The target was a DUF1579 domain-containing protein from Planctomycetota.

Target sequence: MDPDKPDRSEGAITASGNAVLYRWSHGGKEHNGKMEFAGQPAALRASWVDTFHAAEGLTLHGFLQHGVMHLFGTYPAGNGVEWGWQIEVDTRDRESFGLRMFNVVPAEGPVPAVALLATR

Starting minibinder sequence: SASADGFISSLANLLSRLTGRSVEELKEILRRALKNGKIKVYFFSPDPEDRDEDGRPKMIEVVFRPEDAD

The two are predicted to dock like this:
């Protein structure tokens, strides 16, 4: 495998009501996740479980501001310290939307964890 | 349910409720992205030792398509 290129896989995704569910496999292991949204633009909530990043699940809270959805929650990192998880969904551009998630490590701040850009 | 059309409609409606953006604009973005294979998610490794030669987290690129069995 070329170390300068990402490993590649394929997955399946569905959306229903207020939830997005997905599954994918890599290296003979299966992964899946679900994100479910609730609330309203001033007081958004989401629950997320993802066997790759968030197997225990976490709850996020946030808001919509100027066309960008911001969500944040904390989770136990396994060393007695809580870390943060930050999600941004940006739909301001008429030709695209983006999703970015960050693992917020106390000493380092936001570290990229998930990225999506959907463009025409 | 229909695979691609159902997914596009459901996700566009969800995003529209969350962001206030037009459902039809969101459908068009999703339609084009799906047609071009651009519903891609990059999962970055959480393991601090799982790094490429530039010291960046290794990543897995996953191309998602609607579930055919919907």
């Amino acid at each position: 495998m070329d170390p300068d290129k990402p490993d590649r896989s394929e997955g399946a995704i569905t959306a229903s009501g207020n939830a997005v569910l997905y599954r994918w496999s890599h290296g003979g292991k299966e992964h899946n996740g679900k994100m479910e949204f609730a609330g309203q633009p001033a007081a958004l909530r989401a629950s997320w479980v993802d066997t790759f990043h968030a197997a225990e699940g976490l709850t996020l809270h946030g808001f919509l501001q100027h066309g960008v959805m911001h969500l944040f929650g904390t989770y136990p990192a396994g060393n007695g310290v809580e870390w943060g998880w930050q999600i941004e969904v940006d739909t301001r551009d008429r030709e695209s939307f983006g999703l970015r998630m960050f693992n917020v490590v106390p000493a380092e701040g936001p570290v990229p964890a998930v990225a999506l850009l959907a463009t025409r | 349910s229909a695979s691609a059309d159902g997914f596009i409609s459901s996700l566009a409606n969800l995003l529209s409720r969350l962001t206030g953006r037009s459902v039809e604009e969101l459908k068009e973005i999703l339609r084009r992205a799906l047609k071009n294979g651009k519903i891609k998610v990059y999962f970055f490794s959480p393991d601090p030792e799982d790094r490429d030669e530039d010291g960046r987290p290794k990543m897995i690129e996953v191309v998602f398509r609607p579930e055919d069995a919907d």

All structures and effects on binding described here came from computational prediction, not from laboratory measurement.

The first candidate carried S9N, in the binder's first helix, where the serine had no lasting contact with the target. With S9N in place, predicted binding stayed about level. The asparagine found no partner either, which probably explains the result, and the starting design remained the running best.

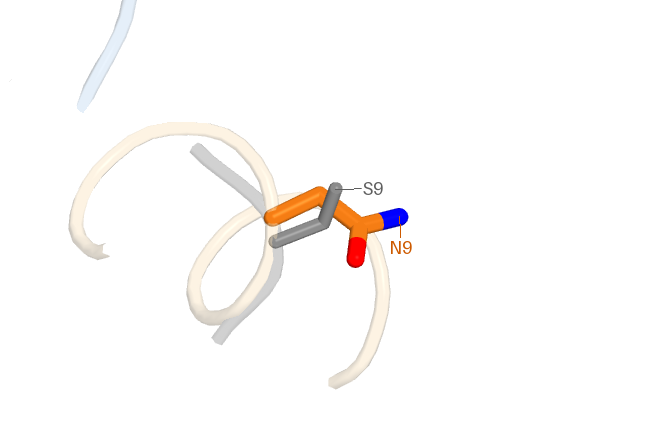
S9N, with the old side chain gray and the new one orange; target residues, otherwise blue, are too distant to appear. Only one of the repeated predictions is pictured each time, with dashes for its possible hydrogen bonds; the discussion ignores those that don't recur across predictions.

The next candidate combined F7W, L15A, K38Y and Y42I. Binder F7 lay against target I13, T14 and A15, and L15 against target F97. K38 grazed target L117 to T119, while Y42 met target A115 through packing and a backbone hydrogen bond. In terms of predicted binding, the set was a large step backward from the running best. The binder could not be placed reliably, so crowding by tryptophan and a gap left by alanine were only possible causes.

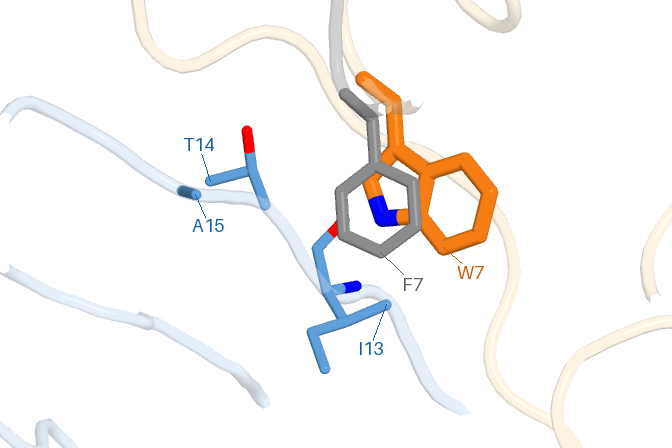
Binder F7W beside target I13, T14 and A15.

L14V, L15A, I29M and E67L came together. Binder L14 rested on target N18 and F37, and L15 and I29 shared target F97. E67, in a loop, formed a salt bridge with target R23. With these mutations, the binder was expected to bind far less avidly. No dependable complex emerged. Trimming two leucines and removing a charge pair may both have hurt, but the effects could not be separated.

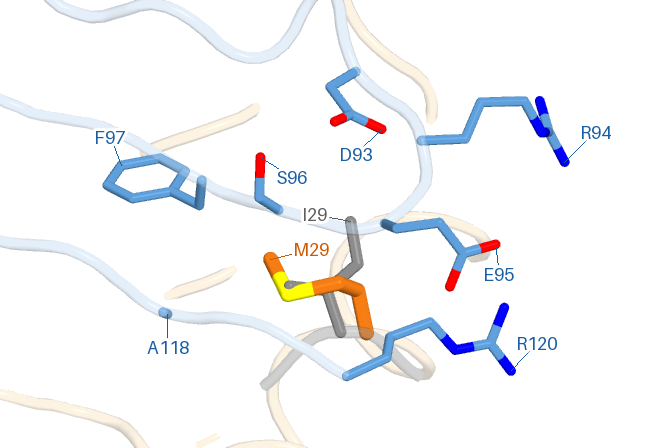
Binder I29M among target D93 to F97, A118 and R120.

L14H alone replaced the first-helix leucine that sat on target N18 and F37. With it in place, predicted binding fell steeply. The histidine still touched both residues and added hydrogen bonds to them, but binder S10 and R17 lost their bonds to the target backbone at A15 and G17. A polar ring probably suited this partly hydrophobic site poorly and disturbed its neighbors along the helix.

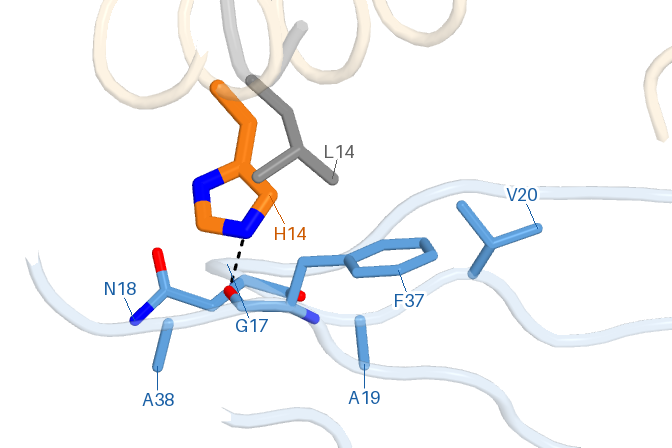
Binder L14H with target G17 to V20, F37 and A38.

Another candidate joined L15K, F44W and E67L. Binder L15 touched target F97, E67 paired with target R23, and F44, on the first strand, covered target P112, A113 and V114. For modelled binding, this was a major step backward, and no trustworthy bound arrangement was found. Placing a charged lysine against an aromatic ring in a hydrophobic patch was one plausible cost, alongside the bulkier tryptophan and the missing acid.

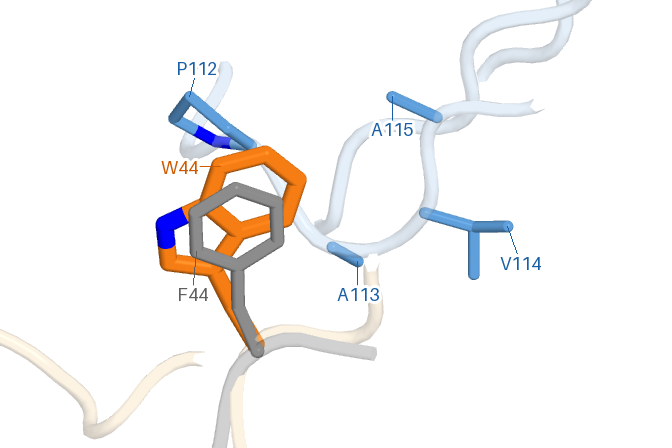
Binder F44W next to target P112 to A115.

F7M, R21E and F64S were tried as a group. Binder F7 covered target I13 to A15, and R21 hydrogen-bonded to the backbone of target T91. F64, on the second strand, nestled among target G11, A12, I13, Y22 and W24. The binder was predicted to bind much less avidly, and its position became uncertain. Serine could hardly fill the space of a phenyl ring, making F64S a reasonable but unproven suspect.

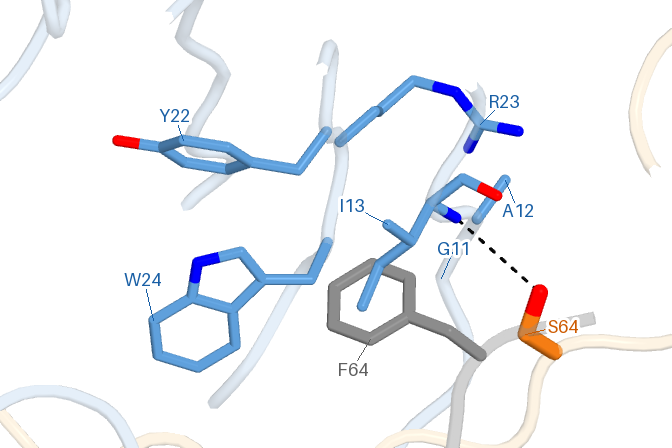
Binder F64S facing target G11 to I13 and Y22 to W24.

V63T changed a second-strand residue whose backbone paired with target S9 and G11. With V63T in place, computed binding held roughly steady, and the mutation was not adopted. Threonine kept the same hydrogen bonds, probably because they depended on the main chain and both of these beta-branched residues suit a strand.

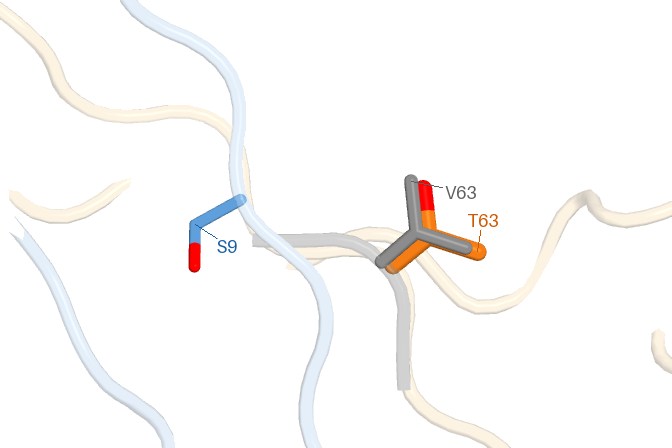
Binder V63T near target S9.

The following candidate carried R17M, A33V, I39R and F43Y. Binder R17 hydrogen-bonded to target G17 and N18, A33 touched target A118, and I39 brushed target L116 and A118. F43 sat among target W24, F52, H53 and V114. In terms of predicted binding, this was a step backward from the running best. Y43 kept that packing and added a hydrogen bond to target D50, but M17 lost the arginine's bonds, V33 made only faint contact and R39 had no stable partner. Those losses may have outweighed the added bond.

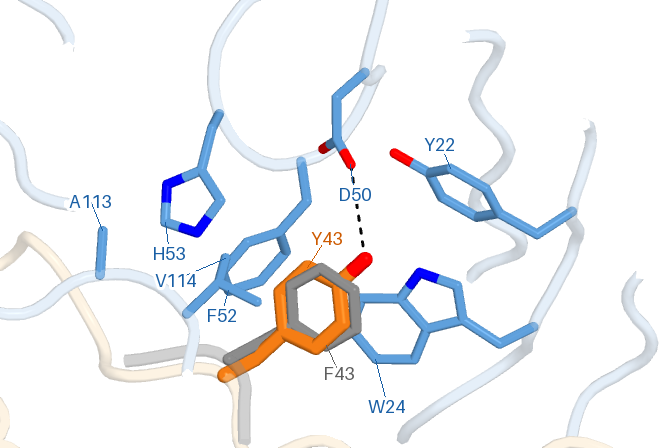
Binder F43Y with target residues including W24, D50, F52, H53 and V114.

Y42N altered the first-strand tyrosine that leaned on target A115 and paired with its backbone. With Y42N, the binder was expected to bind much as before, so the running best stood. The backbone bond survived, while packing on target A115 disappeared, as did the contact of binder F43 with target H53. The ring at position 42 appeared dispensable.

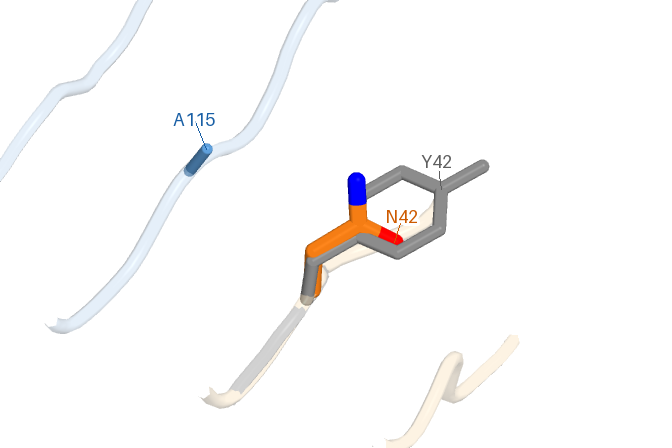
Binder Y42N beside target A115.

R32I, F44Q, I60M and V62A followed. Binder R32 touched target R120, and F44 covered target P112 to V114. On the second strand, I60 met target W24, H26 and F52, and V62 met target S9, E10 and W24. With these in place, predicted binding fell. I32 still touched target R120, but Q44 retained only its backbone bond to target A113, and neither M60 nor A62 reached target W24. Thinner hydrophobic packing was a likely cause, perhaps compounded by binder D50 approaching the like-charged target D7.

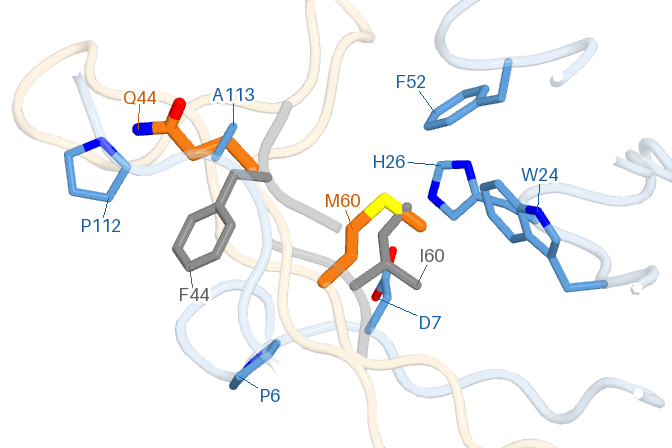
Binder F44Q and I60M with target P6, D7, W24, H26, F52, P112 and A113.

The next set was R17E, F44M, I60T and F64Y. Binder R17 bonded to target G17 and N18, F44 lay over target P112 to V114, and I60 and F64 both pressed against target W24. For predicted binding, it was a long step backward. The model settled on no reliable complex, leaving no contacts to explain the drop, though altering several anchoring sites at once may have been too disruptive.

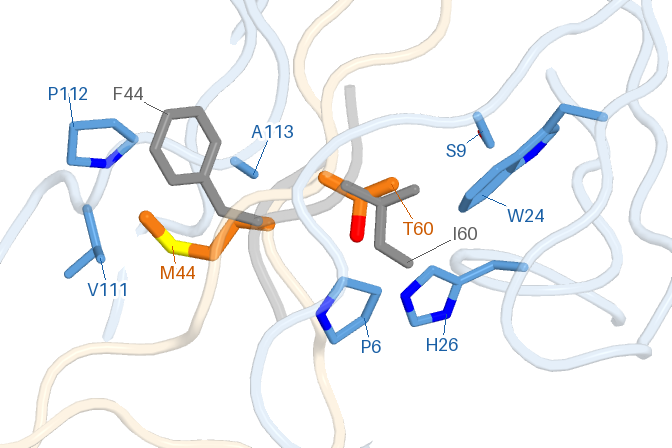
Binder F44M and I60T with target P6, S9, W24, H26 and V111 to A113.

S22P, R32E, V63T and D68P made up another candidate. Binder loop residues S22 and D68 had no persistent partners, R32 lay against target R120, and V63 paired with target S9 and G11. With these mutations, the binder was predicted to bind more avidly, and it became the running best. E32 and T63 kept the earlier contacts, P68 grazed target R23, and binder F43 lost touch with target H53. Glutamate may have suited the positive target R120 better, although no salt bridge appeared, and the prolines may have stiffened their loops. No single mutation could be credited.

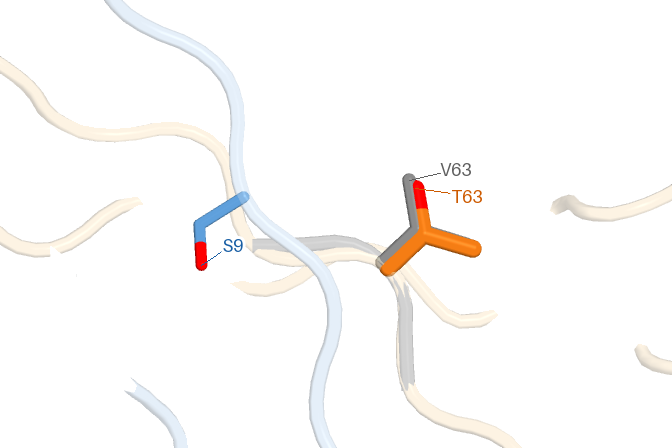
Binder V63T alongside target S9.

On that background came R17L, E28R and E53N. Binder R17 bonded to target G17 and N18, E28 in the second helix touched target R120, and E53 in a loop touched target P3. With the three in place, modelled binding fell. L17 only skimmed target P41, N53 scarcely reached target P3, and R28 sat near the positive target R94 and R120. Lost hydrogen bonds and charge repulsion were both plausible causes.

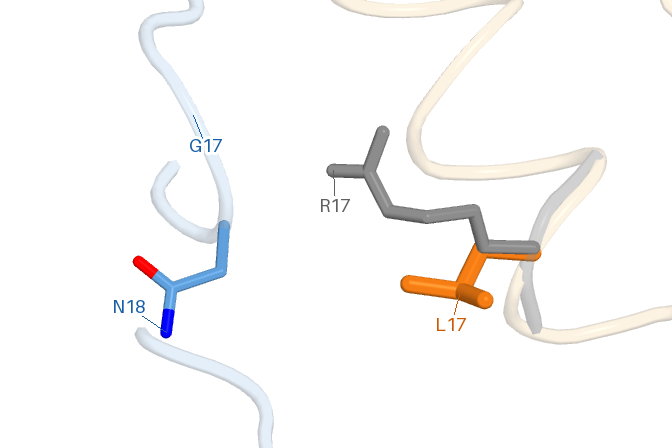
Binder R17L near target G17 and N18.

Y42N was then tried on the new running best, where the tyrosine again lay against target A115. In terms of predicted binding, it was neither a clear gain nor a loss, and it was not kept. The backbone bond persisted, which apparently sufficed, even though binder F44 lost contact with target V114 and binder E61 with target P6.

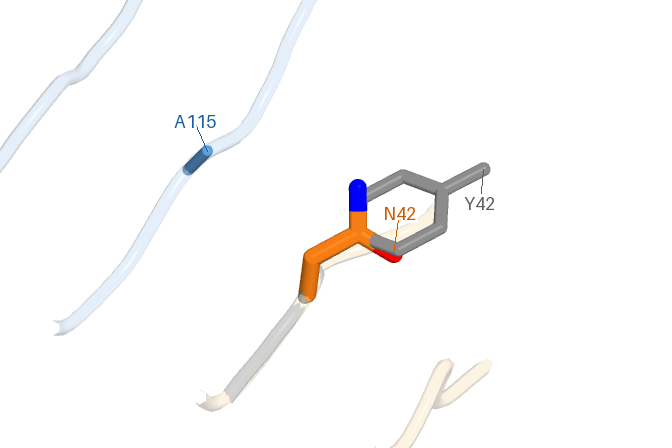
Binder Y42N opposite target A115.

A further candidate combined R17M, L26E, I29Y and P66L. Binder R17 bonded to target G17 and N18, and I29 spanned target E95 to F97 and A118 to R120. L26 and P66 lightly touched target F97 and I13, respectively. The binder was expected to bind less avidly. E26 gained a salt bridge to target R120, Y29 bonded to the backbone of target T119, and L66 settled on target I13. However, M17 now lay on target L64, binder S10 lost target A15, and binder L14 lost target N18. The first helix seemed to have shifted, at a cost the new contacts did not repay.

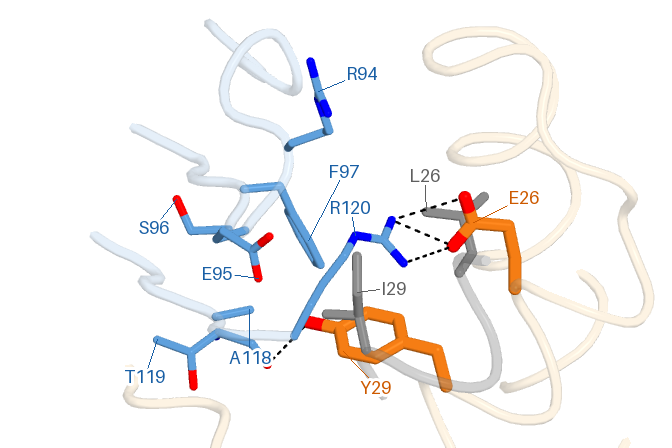
Binder I29Y and L26E with target R94 to F97 and A118 to R120.

S9N returned, at a first-helix serine that still had no regular target partner. With it in place, computed binding stayed essentially level, and the running best was unchanged. The asparagine likewise made no lasting contact, consistent with a position outside the interface.

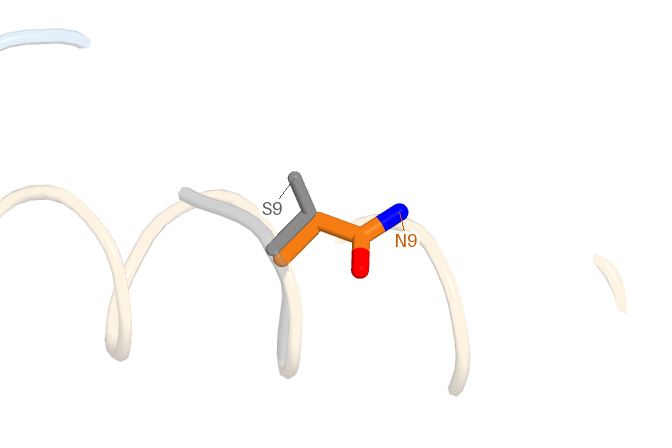
Binder S9N, with no target residue near enough to show.

I39L changed a binder loop residue that, in the running best, made no sustained contact with the target. In terms of predicted binding, I39L was an improvement, and it was carried forward. Leucine lightly touched target I13 and L116. Its different branching may have fitted these hydrophobic neighbors better, although such faint contacts explained the gain only in part.

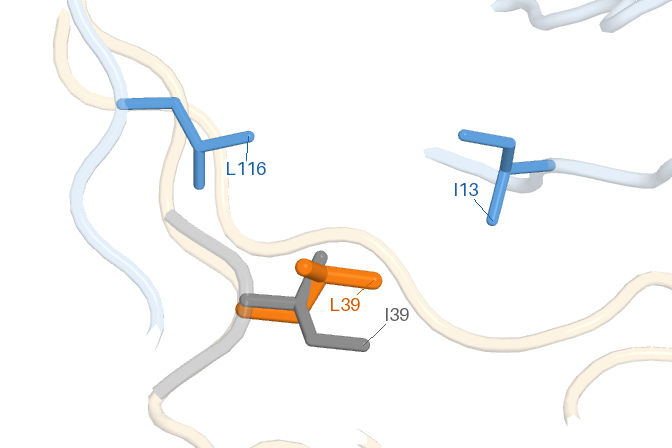
Binder I39L with target I13 and L116.

M59P replaced a second-strand methionine that rested on target P6 and paired with the backbone of target D7. With M59P, the binder was predicted to bind about as before, and the mutation was set aside. Proline, which has no amide hydrogen, lost the backbone bond but stayed against target P6. A new contact between binder K58 and target M1 may have helped offset this and the packing lost at target A115 and T14.

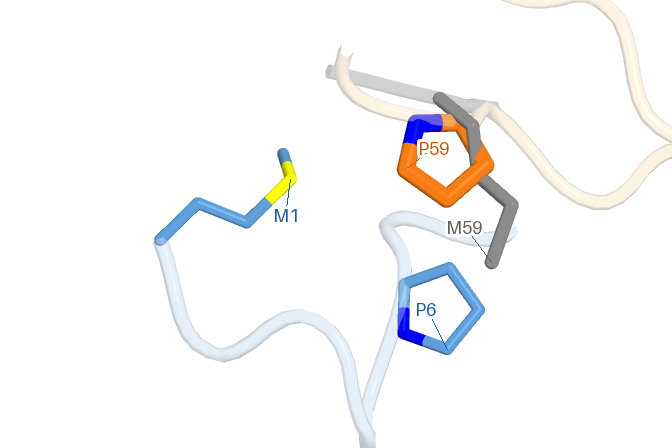
Binder M59P near target M1 and P6.

I8V, Y42N and M59P were then combined. Binder I8, in the first helix, had no stable target contact, while Y42 engaged target A115 and M59 engaged target P6 and D7. With these in place, predicted binding rose, giving a new running best. V8 remained out of contact, N42 kept its backbone bond and P59 stayed on target P6. Binder F44 extended onto target A115, I60 reached target D7 and R65 formed a salt bridge with target E10, while E61 lost packing against target R8. Y42N and M59P had each been neutral alone, so the gain may have come from I8V or from a joint resettling of the strands.

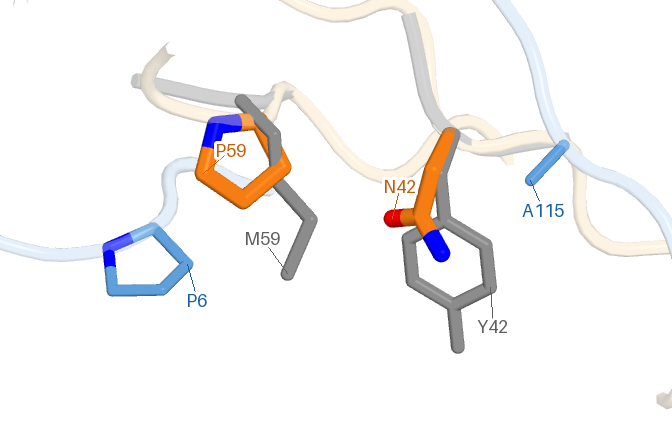
Binder Y42N and M59P with target A115 and P6.

That candidate was the best overall, with far better predicted binding than the starting design and a confidently modelled interface. It carried I8V, S22P, R32E, I39L, Y42N, M59P, V63T and D68P.

Final sequence: SASADGFVSSLANLLSRLTGRPVEELKEILREALKNGKLKVNFFSPDPEDRDEDGRPKPIEVTFRPEPAD

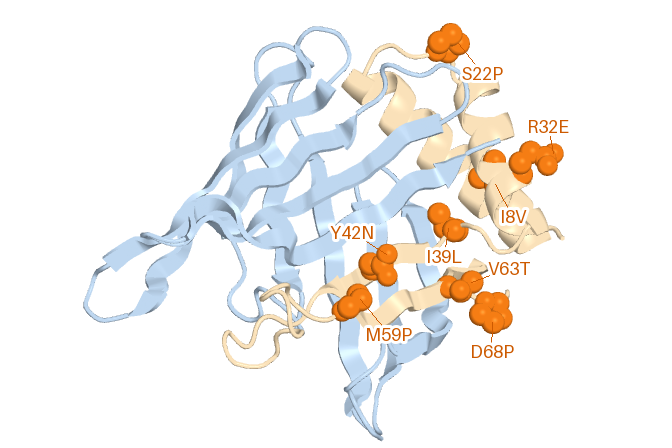
The final complex, with the target pale blue, the binder pale orange and the side chains that differ from the start as orange spheres.

The predictions favored a binder that paired its backbone with two target strands: binder 61, 63, 65 and 67 along target D7 to I13, and binder 42 and 44 with target A115 and A113. Asparagine at 42 and threonine at 63 preserved that pairing. Around it, the favored designs kept aromatic F43, F44 and F64 and branched hydrophobic I60 and V62, covering target Y22, W24, F52 and P112 to A115. Leucine at binder 39, near target I13 and L116, was the only mutation to improve predicted binding on its own.

On the helices, the predictions favored hydrophobic F7 over target I13 to A15, L14 and L18 at target F37, and L15, I29 and L30 around target F97. Binder S10 and R17 supplied hydrogen bonds to target A15, G17 and N18, and acidic E25, E28 and E32 faced target R94 and R120.

The clearest change to avoid was histidine at binder 14, despite its extra hydrogen bonds. Every candidate that replaced binder F7, L15, R17, I29, F44, I60, F64 or E67 also lost predicted binding, as did the one with arginine at 28, though always alongside other mutations. Overall, the predictions favored keeping the hydrophobic anchors and the first helix's hydrogen bonds intact while adjusting loops and the edges of the interface.